The target is a peptidyl-prolyl cis-trans isomerase from Bacteria candidate phyla: MVKISGPFGSIARSELADSKFVTLQTTEGDIKLELDVKNTPKTAANFVLLAGKDFYNGVKFHRIMKDFMVQSGDPNSKDDDPANDGQGGPGYQFDNEKITGEYTRGTLAMANAGENTNGSQFFIMHKDTNLPKNYVIFGHVVEGLDVLDKIAETPVKDNGQGEVSQPTKDVVINKVILSSE

The starting binder is a 65-residue miniprotein: KKSFADYLNLLFKAAEEKDAEKIKEILREAVKEGGYRAESYRFIFGEAGLDEAKEVVEEFLKEIQ

The two are predicted to dock like this:
Amino acid sequence: MVKISGPFGSIARSELADSKFVTLQTTEGDIKLELDVKNTPKTAANFVLLAGKDFYNGVKFHRIMKDFMVQSGDPNSKDDDPANDGQGGPGYQFDNEKITGEYTRGTLAMANAGENTNGSQFFIMHKDTNLPKNYVIFGHVVEGLDVLDKIAETPVKDNGQGEVSQPTKDVVINKVILSSE
Amino acid sequence: KKSFADYLNLLFKAAEEKDAEKIKEILREAVKEGGYRAESYRFIFGEAGLDEAKEVVEEFLKEIQ
């Protein structure tokens, strides 16, 4: 039996393939993602294993930039202290898989703090951007681009560092649903 | 009329080419015509690990003081 393994744990390749669709049930509605389990099996496995442990339940979209991207996946965002948002992860890091493709509208990519520092944080592109190829692309939106737009339109303010990206109302991932379809 | 992201795309391209004068030209237009803050682009360059481009934005900010 072929397994995908890393600091995130292990999952059989067949089980990963059966969980390649991920629905984020958010306070703004549902976004359905298709994971690239073939080309980024470790990154997809990490996401699926975290989702299966309810890791993302209550996590907020803590960085929102209309016409750029929306970012989530930081467990620190569950509390009401935005000062530490963007700094957290799952307690481990893992290496980049090969980065292929473009950061087009609906692309799902890993946020990081430099090369080979993948944790739990991810972003979804709102608009096509010539972003440097520093972020592993591991999926894309298959349903709910209208929900993505709704999230991207969330009112924002200066994050205290010059970026107008801090949401003024919470956008929360209530639950993550894994499916084969 | 160019959006924030339109200028960001131009800036990423100029940064890839290491063209500091082009970065400053785009920033002047983004600020004057777009009404956007150069500090926002500085922060994004920092988050993207583009330290040379970030320094060019810092130079730009000193020039317009």

The site combines hydrophobic target residues, such as M65, F68 and P132, with polar loops. On the binder's helix 1, F4 meets the target's M65, L8 meets F68, and N9 and F12 lie along the D128–P132 loop. On helix 3, I44 rests against the target's M65 and F68, while R37, S40 and F43 reach the stretch from D158 to E163. Every binder residue named here is numbered below 50, and every target residue above 60. The structures and binding effects may be plausible, but all are predictions, and none has been measured.

## Variant 1: positions 12 and 43

With F12→T and F43→H, the design is less likely to bind than the start, by the model. In the starting design, binder F12 covers the target's T129 through P132, and F43 leans on Q161 and E163. The variant cannot be placed reliably, so its contacts are unknown. Lost hydrophobic surface at either position could be the cause. The start remains the current lead.

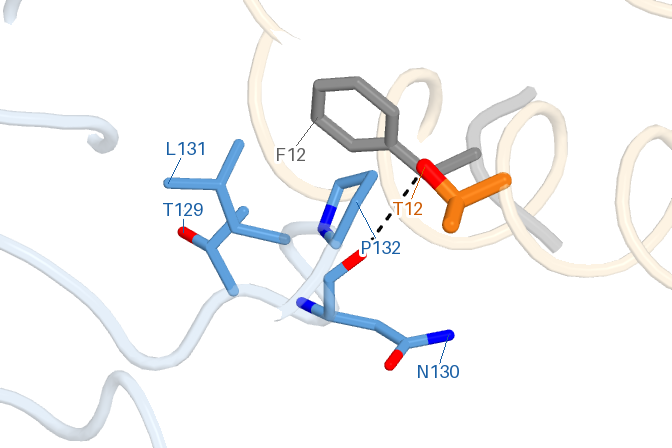
F12→T beside the target's T129 to P132, with the old side chain in gray, the new one in orange and target residues in blue. Throughout, dashed lines are the polar contacts of just the one model drawn; a bond that most other predictions lack is treated as absent in the text.

## Variant 2: positions 5 and 40

The swaps A5→S and S40→N make binding more likely in the model. Binder A5 simply touches the target's D67, whereas serine hydrogen-bonds to its backbone. N40 gives up the hydrogen bonds of S40 to target G162, bonds to the backbone of V164 instead, and nestles against M65, E163 and V164. Binder E47 also gains a salt bridge to target R63. Small polar side chains suit exposed loop backbone, and either swap may be helping. Both carry forward into the current lead.

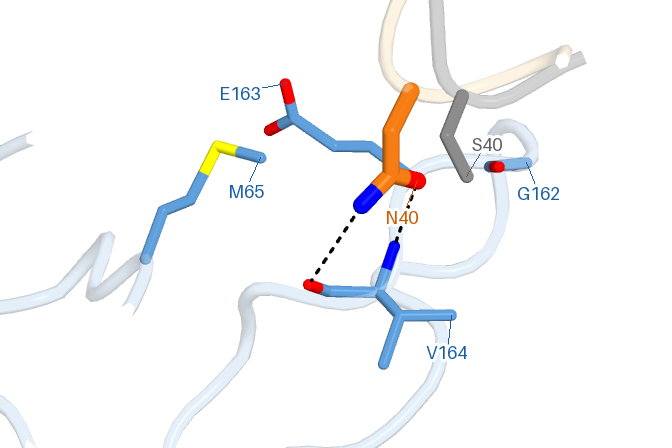
S40→N among the target's M65, G162, E163 and V164.

## Variant 3: positions 9 and 44

Combining N9→M with I44→L gives a variant the model finds far less likely to bind. M9 still touches the target's N130 but lacks the amide of asparagine, and the hydrogen bond to that backbone disappears. L44 keeps target F68 and loses M65. Although helix 1 picks up other contacts, the salt bridge from binder R37 to target D158 goes too. The cost may come from lost polar bonds, from leucine's different branching, or both.

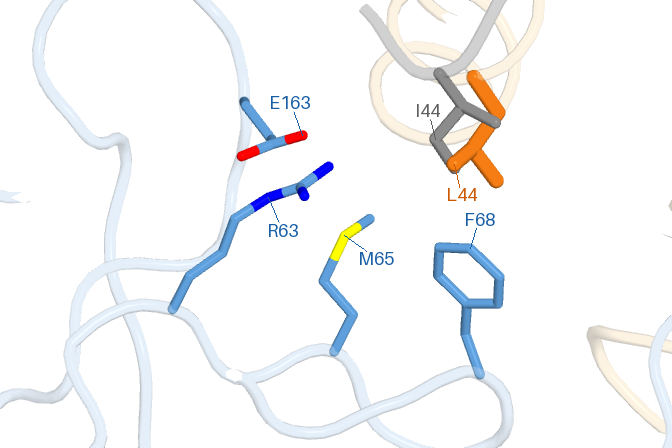
I44→L with the target's R63, M65, F68 and E163.

## Variant 4: positions 36 and 37

Y36→H and R37→Y together raise the predicted likelihood of binding. Neither residue at binder position 36 holds a steady contact. Y37 stays against the target's V164 but forfeits arginine's salt bridge to D158. Binder E39 now also touches V164, and E47 comes near the like-charged target E163. These contacts do not readily explain the gain. The variant becomes the current lead.

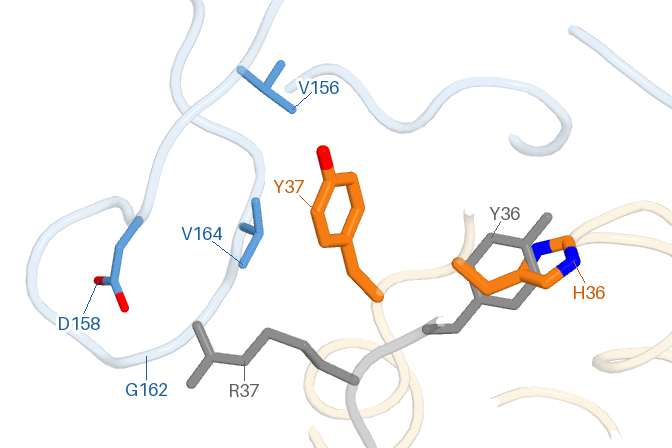
R37→Y and Y36→H near the target's V156, D158, G162 and V164.

## Variant 5: positions 5 and 42

After S5→E and R42→Y, binding is much less likely, by the model. E5 loses serine's hydrogen bonds to the target's D67 backbone and puts a negative charge near that aspartate, while also touching K127. Binder R42 only grazes target Q161 and G162, and Y42 finds no lasting contact. Repulsion and lost bonding at position 5 seem the likelier cause, though the swaps are not tested apart. Neither is kept.

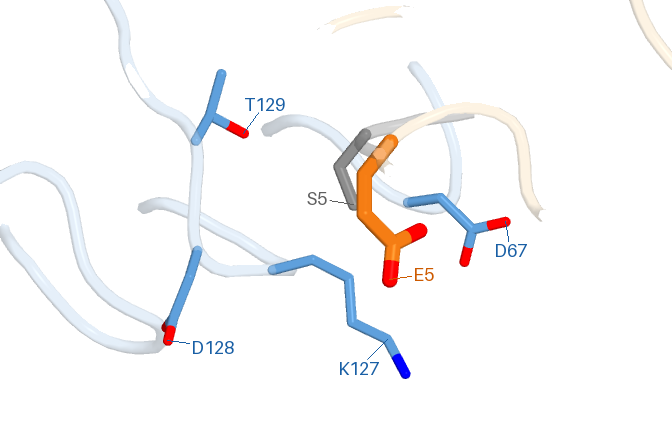
S5→E beside the target's D67, K127, D128 and T129.

## Variant 6: positions 8 and 39

The pair L8→R and E39→L sharply lowers the modelled chance of binding. In the current lead, L8 sits against the target's F68 and T129, and E39 against V164. No dependable arrangement emerges for the variant. A long, charged arginine probably fits poorly where leucine covers an aromatic ring, but L39 may contribute. The current lead stands.

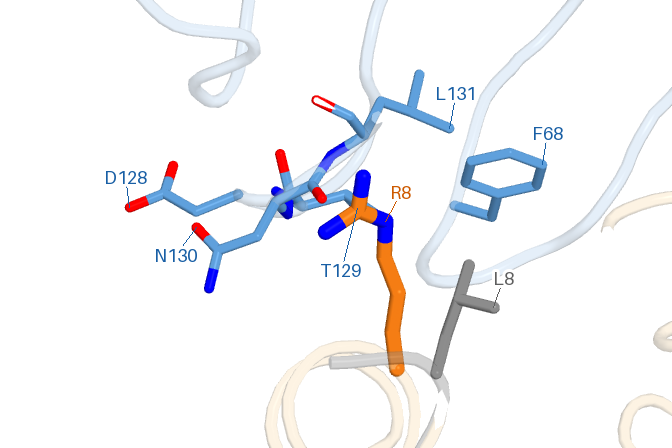
L8→R, with the variant laid onto the earlier design's pose, near the target's F68 and D128 to L131.

## Variant 7: position 48

A single swap, A48→L, makes the design more likely to bind, according to the model. Alanine touches the target's P132 and hydrogen-bonds through its backbone to N134. Leucine loses that bond but keeps P132 and reaches Y135, suggesting that the larger side chain covers surface alanine leaves open. Elsewhere, binder D6 gains a salt bridge to target K127. Here the gain belongs to one swap, and L48 joins the current lead.

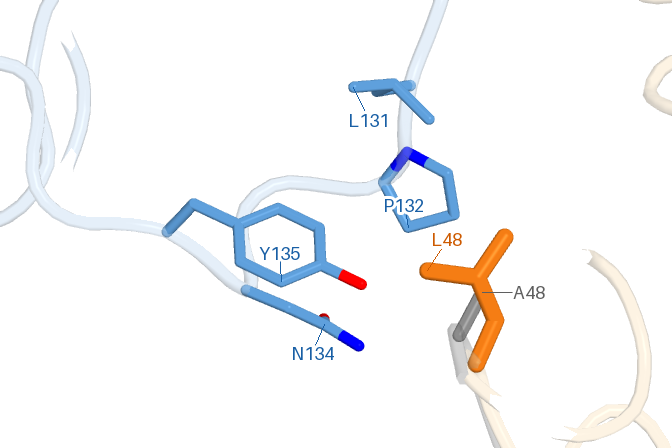
A48→L with the target's L131, P132, N134 and Y135.

## Variant 8: positions 9 and 43

With N9→D and F43→M, the model considers binding far less likely. D9 hydrogen-bonds to both the backbone and side chain of target N130 but lets go of T129. M43 retains target E163 and loses Q161, and binder N40 slips off M65. Extra hydrogen bonding is evidently not enough, perhaps because aspartate is costly to strip of water or because packing is looser. Both swaps are dropped.

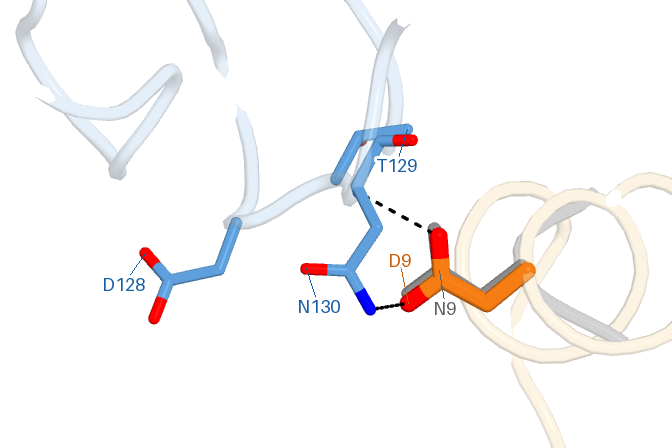
N9→D beside the target's D128, T129 and N130.

## Variant 9: positions 44 and 47

I44→T and E47→D leave the design much less likely to bind in the prediction. The smaller, more polar T44 hardly reaches the target's F68, on which isoleucine rests. D47 preserves the salt bridge to target R63. Lost hydrophobic contact is therefore the more apparent explanation, although the shorter acid could matter too. The current lead is unchanged.

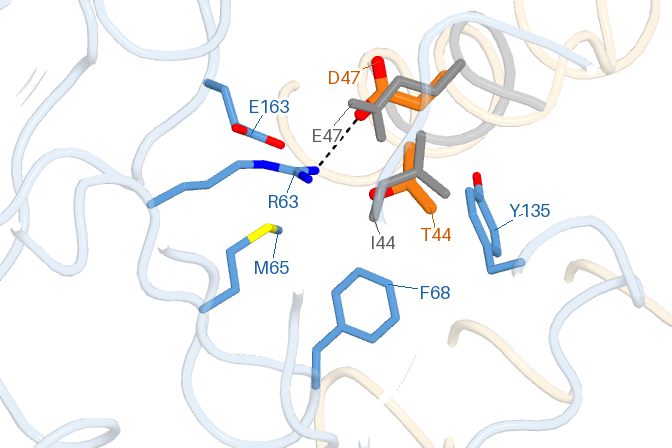
I44→T and E47→D among the target's R63, M65, F68, Y135 and E163.

## Variant 10: positions 39 and 43

Introducing E39→R and F43→R improves the computed likelihood of binding. Where E39 only brushes the target's G162, R39 forms a salt bridge with D158. R43 lies against target E163, as phenylalanine does, and adds hydrogen bonds to the backbone and side chain of Q161. Binder H36 takes over from Y37 against V164. Positive, hydrogen-bonding side chains plausibly complement this acidic stretch, though the credit cannot be divided. Both arginines enter the current lead.

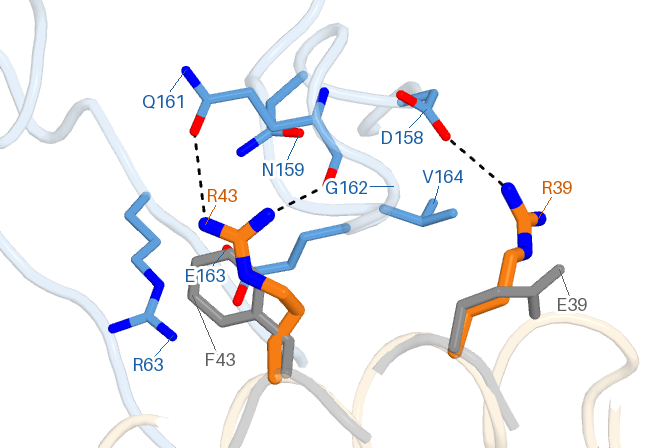
F43→R and E39→R with target residues including D158, Q161, G162 and E163.

## Variant 11: positions 5 and 43

A variant carrying S5→Q and R43→E is far less likely to bind, by the model. Q5 touches the target's D67 and K127 without serine's backbone hydrogen bonds. E43 loses the bonds to target Q161 and sets an acid against E163. Since neutral glutamine loses the D67 bonds just as glutamate does, length may matter at position 5 as well as charge. Neither swap carries forward.

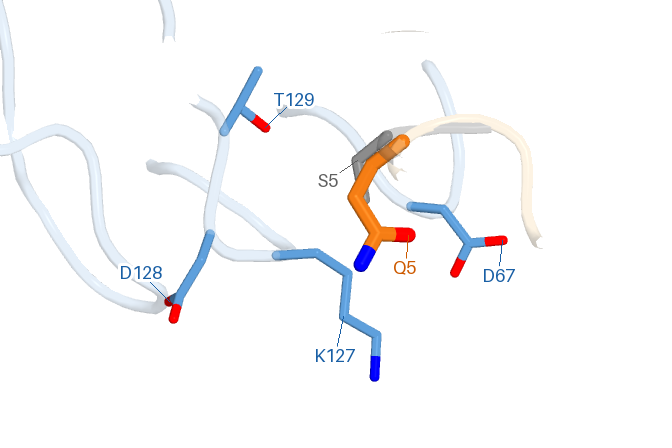
S5→Q near the target's D67, K127, D128 and T129.

## Variant 12: positions 8 and 44

The predicted chance of binding falls steeply with L8→Y and I44→K. In the current lead, both L8 and I44 press on the target's F68, but the variant's placement is too uncertain to read contacts from. Tyrosine adds bulk and lysine adds charge, and either could disrupt this hydrophobic cluster. The variant is set aside.

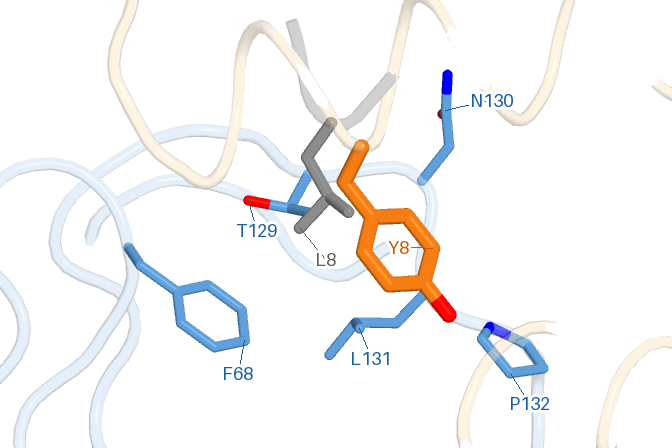
L8→Y with the target's F68 and T129 to P132.

## Variant 13: positions 4 and 5

F4→Q paired with S5→R makes binding much less likely in the model. The swaps remove the binder ring that covers target M65 and F68, along with the serine bonded to D67. The model settles on no trustworthy complex, so disruption of those contacts is only an inference. The current lead keeps F4 and S5.

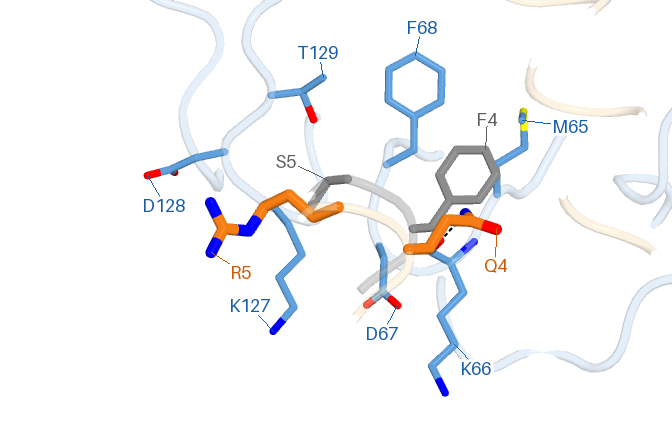
S5→R and F4→Q beside the target's M65 to F68 and K127 to T129.

## Variant 14: positions 8 and 47

With L8→S and E47→A, the design is again predicted to be far less likely to bind. Its position on the target is unresolved. Serine is probably too small and polar to replace leucine against target F68 and T129, and alanine cannot form a salt bridge with R63. Either loss could account for the result, and neither swap is retained.

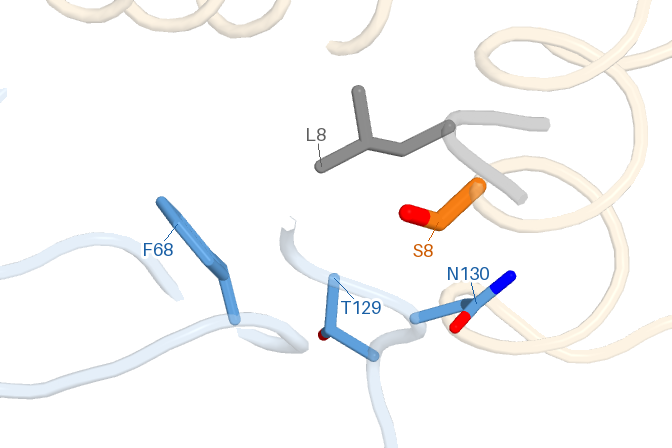
L8→S near the target's F68, T129 and N130.

## Variant 15: positions 4 and 39

The swaps F4→Y and R39→Q lower the likelihood of binding, by the model. Y4 still covers the target's M65 and F68. Q39 replaces the salt bridge to target D158 with hydrogen bonds to D158 and the G162 backbone. Neutral bonds may be worth less here than a charge pair, or tyrosine's hydroxyl may sit poorly by the hydrophobic patch. The current lead holds.

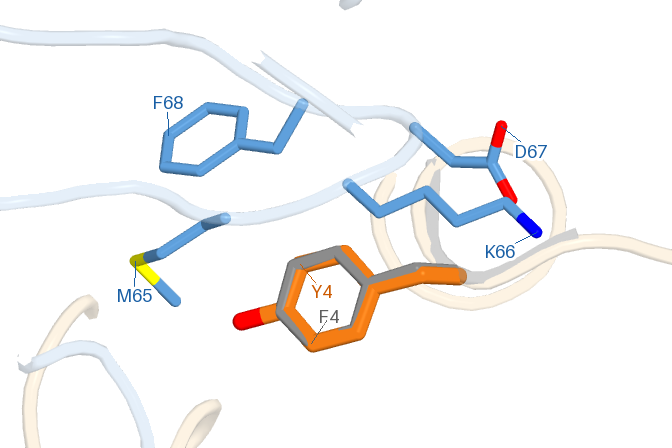
F4→Y with the target's M65, K66, D67 and F68.

## Variant 16: positions 42 and 43

R42→H and R43→H yield a variant that the model rates less likely to bind. Binder position 42 has little contact before or after. H43 touches and hydrogen-bonds to the target's E163 but loses arginine's bonds to Q161. Shorter and mostly uncharged, histidine may be a poorer match for this loop. These swaps are not kept.

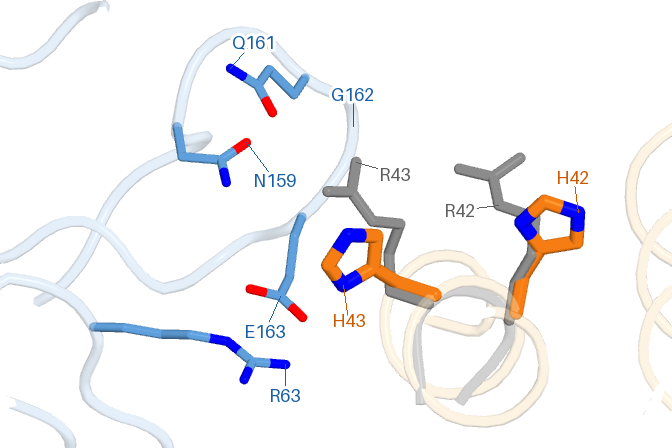
R43→H and R42→H near the target's R63, N159 and Q161 to E163.

## The final design and what the target favors

The best design is variant 10, which carries A5→S, Y36→H, R37→Y, E39→R, S40→N, F43→R and A48→L. By the model, it is far more likely to bind than the start, and its interface is predicted with confidence.

Its sequence is: KKSFSDYLNLLFKAAEEKDAEKIKEILREAVKEGGHYARNYRRIFGELGLDEAKEVVEEFLKEIQ

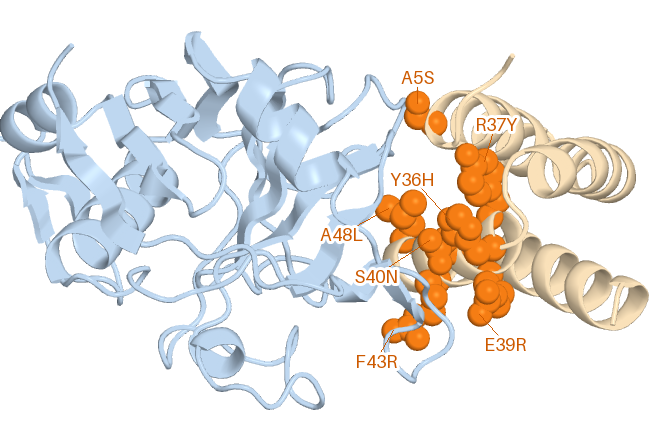
The whole final complex, with the target in pale blue, the binder in pale orange and side chains that differ from the start as orange spheres.

The predictions favor a hydrophobic center, with binder F4, L8 and I44 around the target's F68, and F4 also covering M65. Beside it, binder F12 and L48 meet the loop around P132, with leucine reaching Y135. Only the swap at position 48 is tested alone, so the other preferences are inferred from pairs.

Around that center, they favor polar side chains that bond to the target's backbone: a small serine at binder position 5 for D67, and asparagines at 9 and 40 for N130 and V164. Charges do best when complementary, with binder R39 at target D158, R43 along Q161 and E163, and E47 opposite R63.

The changes to avoid, by the model, are charged or polar replacements in the hydrophobic center, long side chains at position 5, and new acids facing the target's D67 or E163. Even conservative swaps such as I44→L and F4→Y appear in variants predicted to be less likely to bind, so exact shape deserves as much care as chemical class.